# Side-chain substitutions in a nanobody against a clostridial A/B barrel protein

The target is a stress-response A/B barrel domain-containing protein from Clostridia.

Target sequence: MVRHIIFWTFSDKVNDSNRKEVLKMMSDSVKNLVGKIPGLIKAEIGENFADSDCDFVFYAEFERMENIPAFQVHPLHIAHKERSAPYVKTRFVADYVSE

Starting nanobody, numbered sequentially along the chain: QVQLVESGGGLVQAGGTLKLSCAASGSISDIYSMAWYRQAPGKQRELVASIKSSGLINYADSVKGRFTISKDNAENTLYLRMNSLKPEDTAVYYCKARLIVGDDRYVYWGQGTQVTVSS

Backbone model:
């Protein structure tokens, strides 16, 4: 099992009035990729409530490491990135193998 | 350089109310998040409440329903309204601000304000 985790911050376009709508749009967008992108087993968005360096997490599970580069260039993933782009600022990525 | 100055601490009887303030000044751009921490004698500093620029607020379980965090963005001032105070709330209360995510050089702490709750 391969895990792909991105810690994200919101851009300044996200505030208290739209935060929940943005998170729902992104969550629905990533969940819709499962079953359509080869090797993608699970995808979710989680809001970070901790007093730490990120606003939300993208968590994905892949069957094999080779699925990650294929996911990066997949048209459906690119469309997700375009929808999300106005609302995100910085990211930090971790990929690891777990049983 | 950023400075954080807490005020509003003091001695109060159990069941009482206090309002803490934290004014941020200096070379400030956008503040990513602010928080209140507290440290009682012989204990580690613990989170009380936090607020992010996104508007997300979080409270420690021990203060939920009694404390309210808020921020005045125009004045860069953080508040903590503390109701139904208990002797267990006795601590030095610290303001924390983070300006730049992922860079601890831009995390700032105030000097703290003492809150003492008598029984």
């Amino acid at each position: 099992m391969v895990r792909h985790i991105i810690f994200w911050t919101f851009s300044d376009k996200v505030n208290d009035s739209n935060r929940k709508e943005v998170l729902k749009m992104m969550s629905d967008s990533v969940k819709n990729l499962v079953g359509k992108i080869p090797g993608l087993i699970k995808a979710e968005i989680g809001e970070n409530f901790a007093d730490s360096d990120c606003d939300f997490v993208f968590y994905a599970e892949f069957e094999r490491m080779e699925n990650i580069p294929a996911f990066q260039v997949h048209p459906l993933h690119i469309a997700h990135k375009e929808r999300s782009a106005p609302y995100v600022k910085t990211r930090f990525v971790a990929d690891y193998v777990s049983e | 350089q950023v400075q954080l100055v807490e005020s509003g601490g003091g001695l109060v009887q159990a069941g009482g109310t206090l309002k803490l303030s934290c004014a941020a000044s200096g070379s400030i751009s956008d503040i990513y998040s602010m928080a209140w921490y507290r440290q009682a004698p012989g204990k580690q500093r613990e989170l009380v409440a936090s607020i992010k620029s996104s508007g997300l607020i979080n409270y420690a379980d021990s203060v939920k329903g009694r404390f309210t965090i808020s921020k005045d963005n125009a004045e860069n001032t953080l508040y903590l309204r503390m109701n139904s105070l208990k002797p267990e709330d006795t601590a030095v209360y610290y303001c924390k601000a983070r300006l730049i995510v992922g860079d601890d050089r831009y995390v700032y702490w105030g000097q703290g304000t003492q809150v003492t709750v008598s029984s």

Every structure and every statement about binding here comes from computation, not from experiment.

## 1. K52R

In the starting design, the first parent sequence, K52 of CDR2 hydrogen-bonds to the target backbone at N48, A50 and C54. With arginine in its place, the mutant is predicted to bind worse and is set aside. It has no reliable modelled pose. A compact ammonium group may fit this cluster of backbone oxygens more readily than a broad guanidinium, at least in this sequence context.

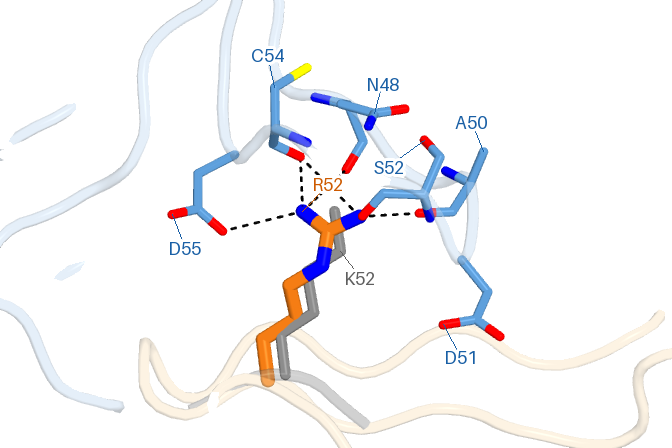
K52R beside target N48, A50, C54 and D55, with the old side chain in gray, the new one in orange and target residues in blue. Dashes in these pictures mark polar contacts in a single prediction; the text goes by what most predictions agree on, which may be fewer bonds.

## 2. L56F

L56, also in CDR2, rests against target R19 and E47. Phenylalanine here is predicted to improve binding, and the mutant becomes the parent sequence. The ring keeps both contacts and reaches target F49, so the gain probably comes from broader packing with an aromatic partner. Elsewhere, binder K52 gains a salt bridge to target D55, and the backbone of binder G102 gains a hydrogen bond to target D53.

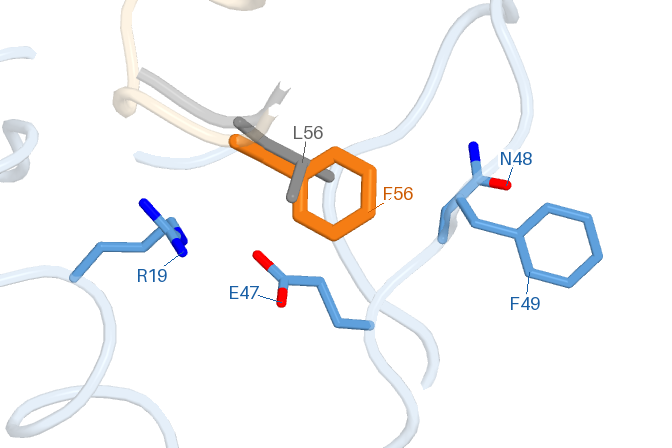
L56F among target R19, E47, N48 and F49.

## 3. N58Y

N58 of CDR2 lies against target F49 and hydrogen-bonds to its backbone. The tyrosine mutant ranks lower, so the parent sequence stands. Its contacts cannot be assigned with confidence, but the ring may forfeit the amide's hydrogen bond without enough compensation in this setting.

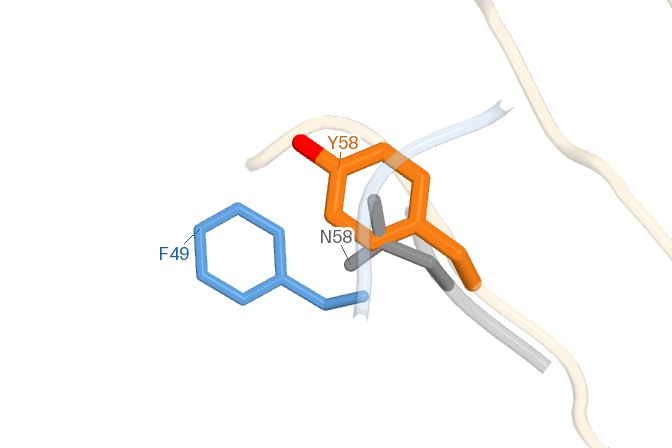
N58Y next to target F49.

## 4. G55L+R98G

The backbone of G55 in CDR2 hydrogen-bonds to target R19, while R98 in CDR3 forms a salt bridge with target D53. This pair of substitutions is expected to reduce affinity sharply and is not kept. No dependable complex emerges. Either the lost charge pair or crowding at the former glycine could be responsible.

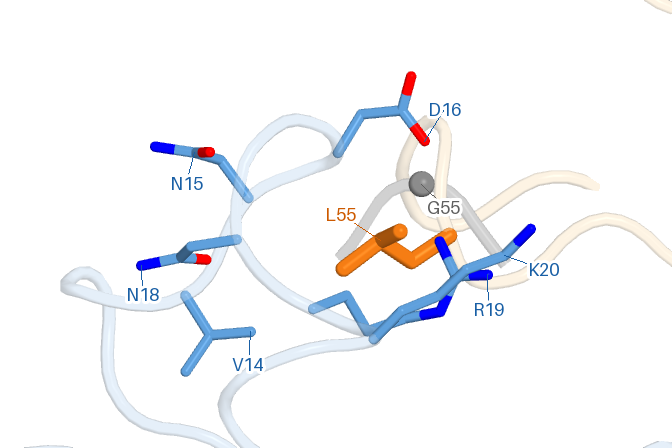
G55L near target D16 and R19, with the mutant laid onto the parent's pose.

## 5. Y32G+S50E

Y32 of CDR1 touches and hydrogen-bonds to target D55, and S50 of CDR2 sits against target D51. By the model, the double mutant is far less likely to bind, and it is dropped. Its placement is uncertain, but chemistry suggests two costs: glycine removes the phenolic ring, and glutamate brings a negative charge close to an aspartate.

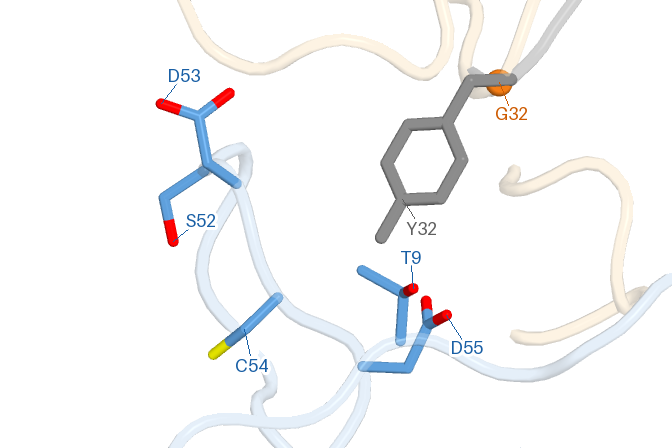
Y32G superposed on the parent's pose, near target T9, D53, C54 and D55.

## 6. K96H

K96, at the base of CDR3, makes a salt bridge with target D51. Histidine is predicted to impair binding severely, so lysine stays. The model cannot settle on a bound arrangement. Histidine is shorter and mostly uncharged at neutral pH, and probably cannot maintain the ion pair.

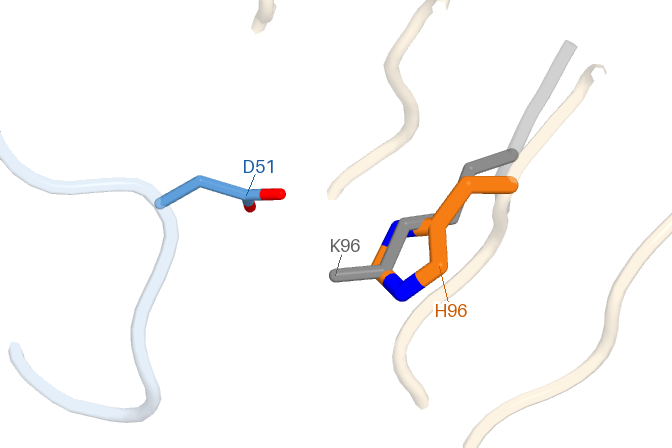
K96H beside target D51.

## 7. S54M+N58L

In CDR2, S54 contacts target F10 and shares a backbone-to-backbone hydrogen bond with target D16, while N58 touches target F49 and bonds to its backbone. The mutant ranks far lower and is discarded. No trustworthy pose is found. Methionine may be too large for the serine's place, and leucine has no hydrogen-bonding side chain, but their effects cannot be separated.

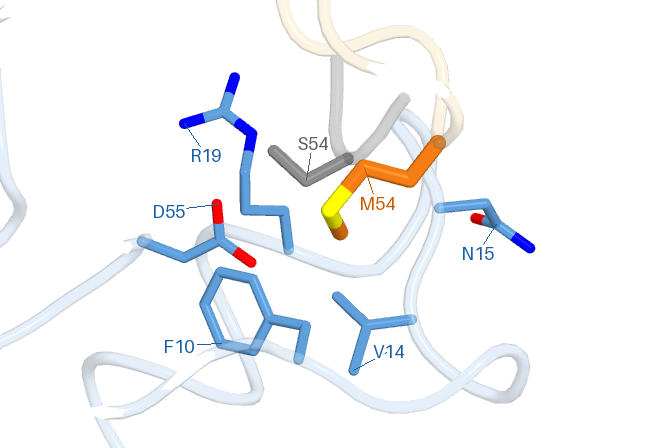
S54M among target F10, V14, N15, R19 and D55.

## 8. K52T

Binder K52 now holds a salt bridge to target D55 as well as hydrogen bonds to the backbone of N48, A50 and C54. The threonine mutant is predicted to bind much worse, leaving the parent sequence unchanged. Its contacts are unresolved, though a short, neutral side chain would presumably neither reach that backbone nor offset the aspartate's charge.

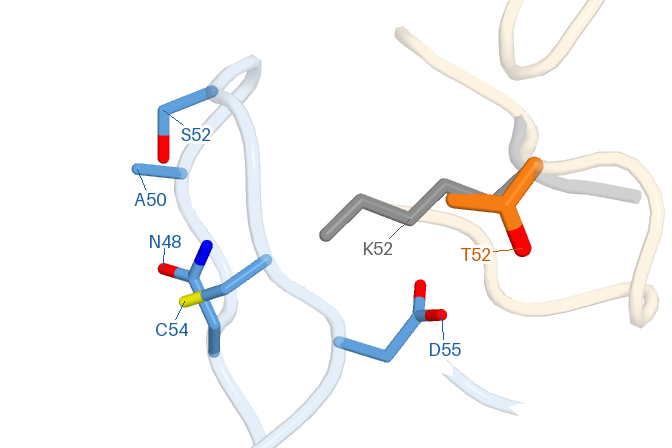
K52T overlaid on the parent's pose, with target N48, A50, C54 and D55.

## 9. S54N

Here binder S54, which adjoins target F10 and bonds through its backbone to target D16, changes alone. A large loss of affinity is expected, and serine is retained. The mutant cannot be placed reliably. Since asparagine is also polar, size or backbone preference is a likelier cause than polarity: where two main chains meet, there may be little room to spare.

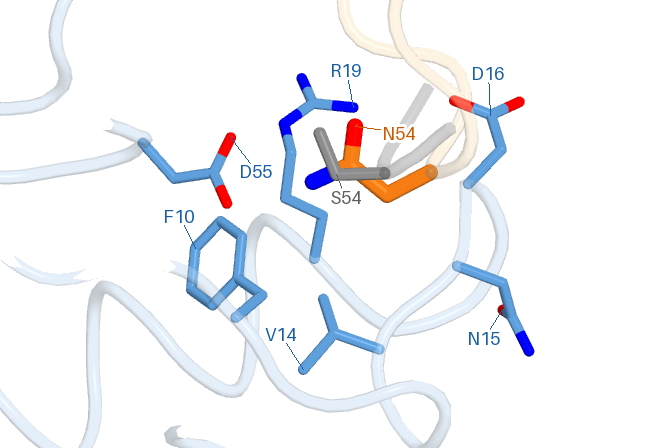
S54N laid onto the parent's pose, near target F10, D16 and R19.

## 10. K52R+N58Y

Binder K52 engages target D55 and the backbone of N48, A50 and C54, while binder N58 touches and hydrogen-bonds to target F49. Together, the two substitutions are predicted to improve binding, and this mutant becomes the parent sequence.

R52 keeps the salt bridge, lies along target D55 and hydrogen-bonds to the backbone of N48 and D55. Y58 contacts target F49 without the former hydrogen bond. Binder Y32 gains contacts with target T9 and D53 and a bond to the C54 backbone, whereas binder S50 loses its contact with target D51, and binder V101 those with T9 and D53.

Each substitution ranks lower alone, so the pair may allow a small resettling of the interface that suits both. However, the single K52R mutant lacks F56, which could also be what makes arginine acceptable.

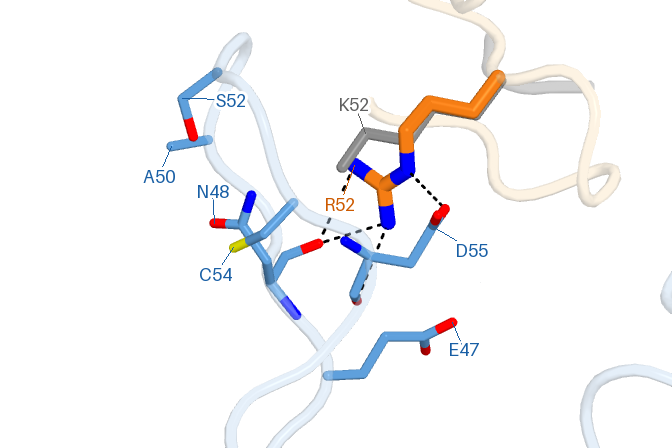
K52R among target E47, N48, A50, C54 and D55.

## 11. S54Y+Y58L

Binder S54 now hydrogen-bonds to target D55 in addition to meeting F10 and D16, and binder Y58 leans on target F49. The mutant is far less likely to bind, by the model, and is not carried forward. Its geometry is undetermined. Tyrosine may overfill position 54, and leucine may cover F49 less well than a ring does.

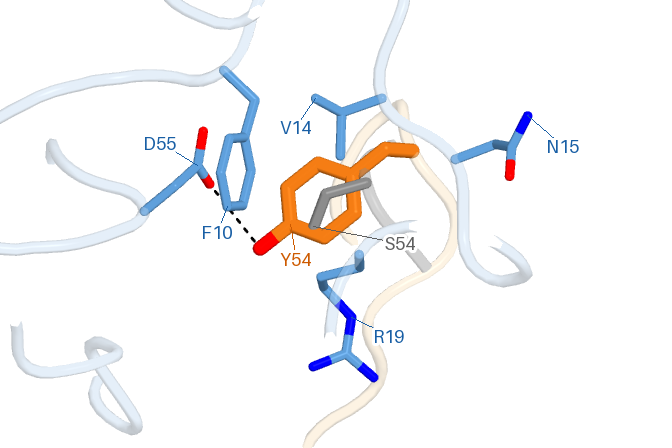
S54Y with target F10, V14, N15, R19 and D55.

## 12. A35V+R52Y

A35 of CDR1 only grazes target D51, while binder R52 pairs with target D55 and bonds to the backbone there and at N48. These substitutions are expected to reduce affinity greatly, and neither is kept. No clear binding mode remains. Losing the positive charge at 52 is a plausible cause, although valine could also crowd its surroundings.

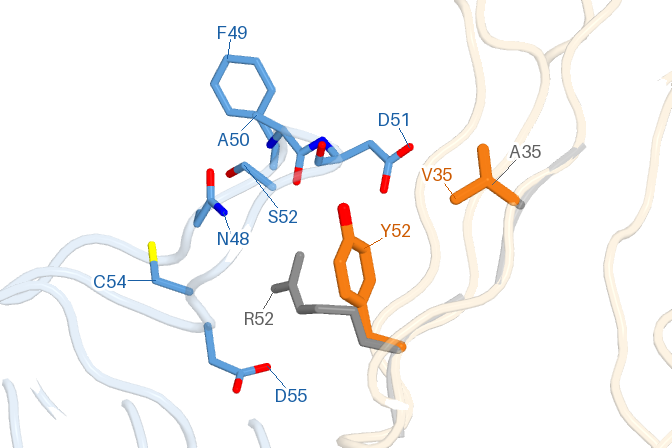
A35V+R52Y superposed on the parent's pose, near target N48, D51 and D55.

## 13. A35Y+R98I

Binder A35 has only marginal contact with target D51. Binder R98 now forms salt bridges with target D51 and D53, bonds to the D51 backbone and lies against S52 and D53. The double mutant ranks far lower and is set aside. It yields no credible pose. Isoleucine cannot reproduce the arginine's polar network, and tyrosine may not fit at 35; either could explain the result.

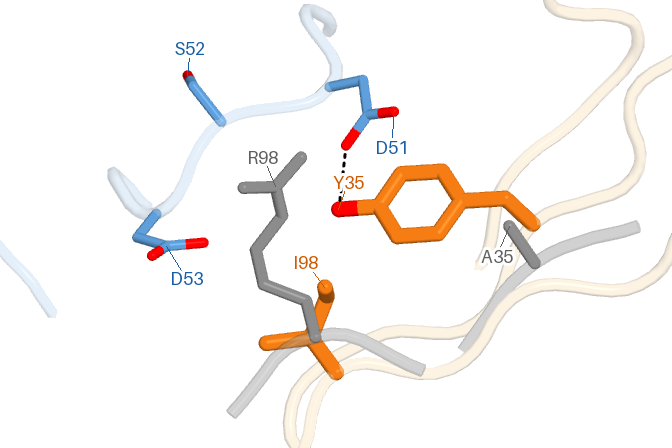
A35Y+R98I beside target D51, S52 and D53.

## 14. Y32H

Binder Y32 lies across target T9, D53, C54 and D55, hydrogen-bonding to the D55 side chain and to the backbone of C54 and D55. With histidine, the nanobody is predicted to bind much worse, so tyrosine stays. The new contacts are uncertain. An aromatic ring alone seems insufficient, perhaps because imidazole cannot reach as far as the tyrosine hydroxyl.

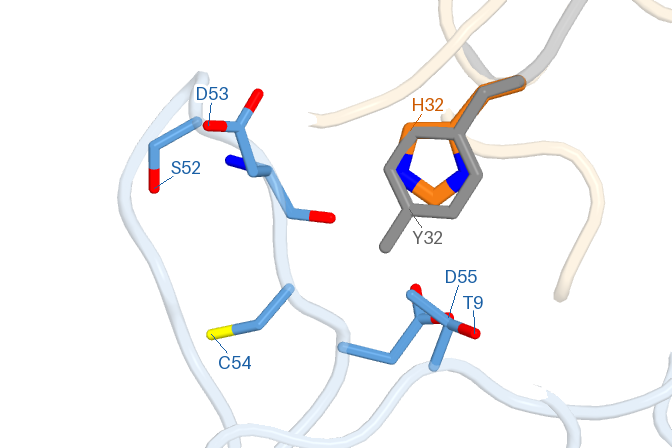
Y32H among target T9, D53, C54 and D55.

## 15. Y32P+I100N

This mutant replaces binder Y32, with its contacts to target T9 and D53 through D55, and I100 of CDR3, which touches target D53. The change is predicted to impair binding heavily and is dropped. No well-defined complex results. Proline removes the tyrosine's hydrogen bonds and may distort CDR1, while the share due to I100N is unknown.

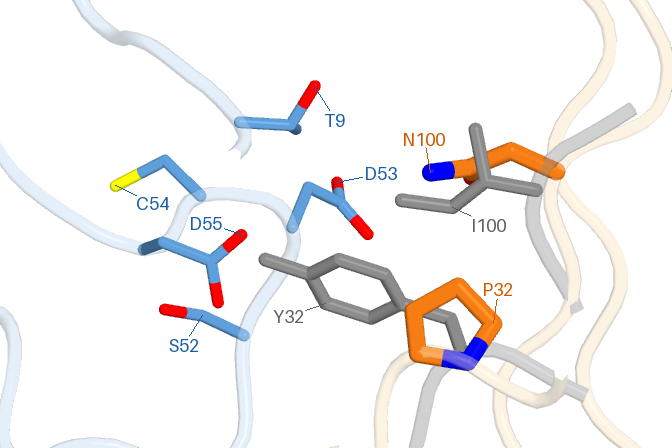
Y32P+I100N near target T9, D53, C54 and D55.

## 16. R52V+G55R

Binder R52 engages target N48 and D55, and binder G55 just brushes target D16 and R19. By the model, binding becomes much less likely, and the parent sequence is retained. The mutant has no convincing pose. Its net charge is unchanged, which suggests that location matters: valine cannot pair with target D55, and the new arginine may crowd or repel target R19.

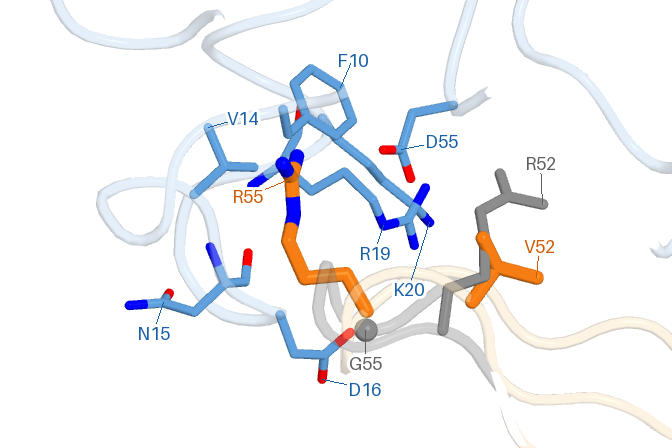
R52V+G55R overlaid on the parent's pose, with target D16, R19, K20 and D55.

## 17. S53K+D104G

S53 of CDR2 makes only glancing contact with target V14, and D104 of CDR3 has no persistent target contact. The substitutions are expected to enhance affinity, and the mutant becomes the parent sequence.

K53 forms a salt bridge with target D12, while G104 has no steady partner. Binder Y32 loses its packing with target C54, binder S54 its hydrogen bond to target D55, and binder I100 its contact with target D53. The new ion pair may outweigh these losses. Removing D104, which lies near target D53 in the starting design, may also ease repulsion, so neither substitution can take sole credit.

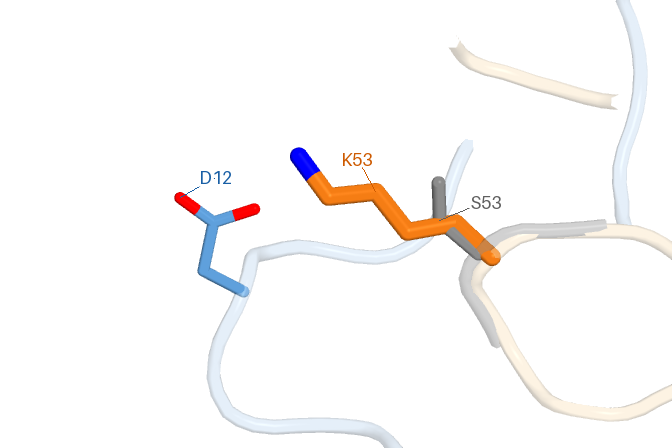
S53K beside target D12.

## 18. R52P

Binder R52 still makes its salt bridge to target D55 and its bonds to the backbone of N48 and D55. The proline mutant ranks far lower and is discarded. It cannot be positioned with confidence. Proline offers neither a charge nor a hydrogen-bond donor, and it may also bend CDR2 out of shape.

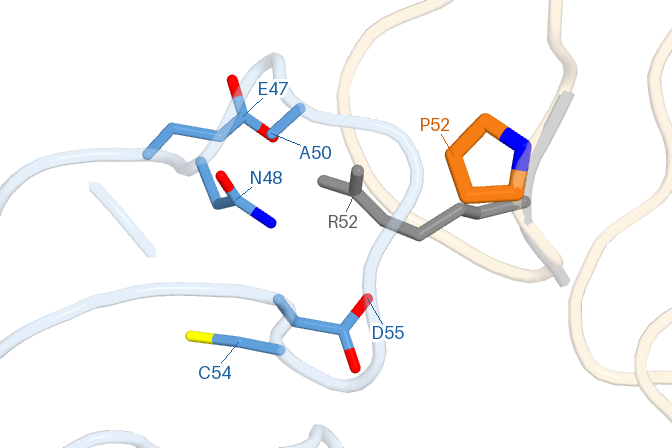
R52P laid onto the parent's pose, near target E47, N48, A50, C54 and D55.

## 19. R52N+S54K

Binder R52 holds target N48 and D55, while binder S54 meets target F10 and D16. This mutant is predicted to bind far worse, and the parent sequence stands. Its bound arrangement is unresolved. Asparagine lacks arginine's reach and charge, and lysine at 54 apparently fails to compensate, possibly adding a clash of its own.

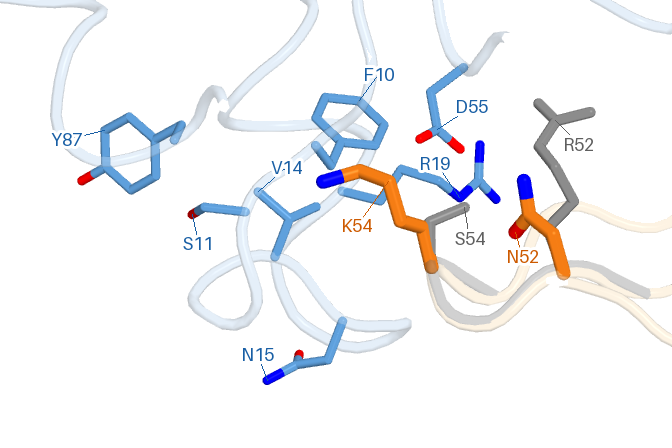
R52N+S54K superposed on the parent's pose, with target F10, V14, R19 and D55.

## The final design and what the target favors

The best design is mutant 17, which carries K52R+S53K+L56F+N58Y+D104G. It is predicted to bind far better than the starting nanobody, and its interface is modelled with moderate confidence.

Final sequence: QVQLVESGGGLVQAGGTLKLSCAASGSISDIYSMAWYRQAPGKQRELVASIRKSGFIYYADSVKGRFTISKDNAENTLYLRMNSLKPEDTAVYYCKARLIVGDGRYVYWGQGTQVTVSS

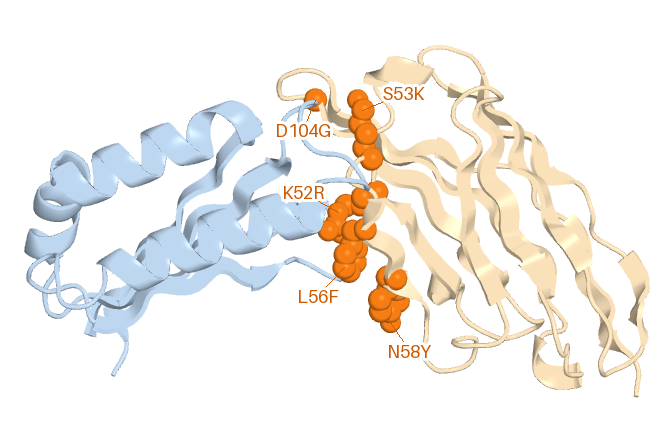
The whole final complex, with the target in pale blue, the binder in pale orange and side chains that differ from the start as orange spheres.

The predictions favor long, positively charged side chains placed to meet the target's aspartates. Binder K96 pairs with target D51, R98 with D51 and D53, R52 with D55, and K53 with D12. Single substitutions support this most directly at 52 and 96. The evidence at 53 and 98, and for removing the acid at 104, comes from paired changes.

Aromatic side chains complete the modelled interface. Tyrosine is favored at binder position 32, where it combines packing with hydrogen bonds around target D55, and phenylalanine at 56, where it spans target R19 and E47 through F49. Tyrosine at 58 also meets F49, but is favored only alongside R52. Framework residues Y37 and L47 contact target D51, though no mutant tests them.

The predictions disfavor neutral replacements at binder positions 52, 96 and probably 98, any of the tested replacements for Y32, and side chains larger than serine at 54. With less certainty, they also argue against bulk at 35 and 55 and an acid at 50. The favored binder keeps small residues where the chains approach closely and gives the target's aspartates positive partners that can reach them.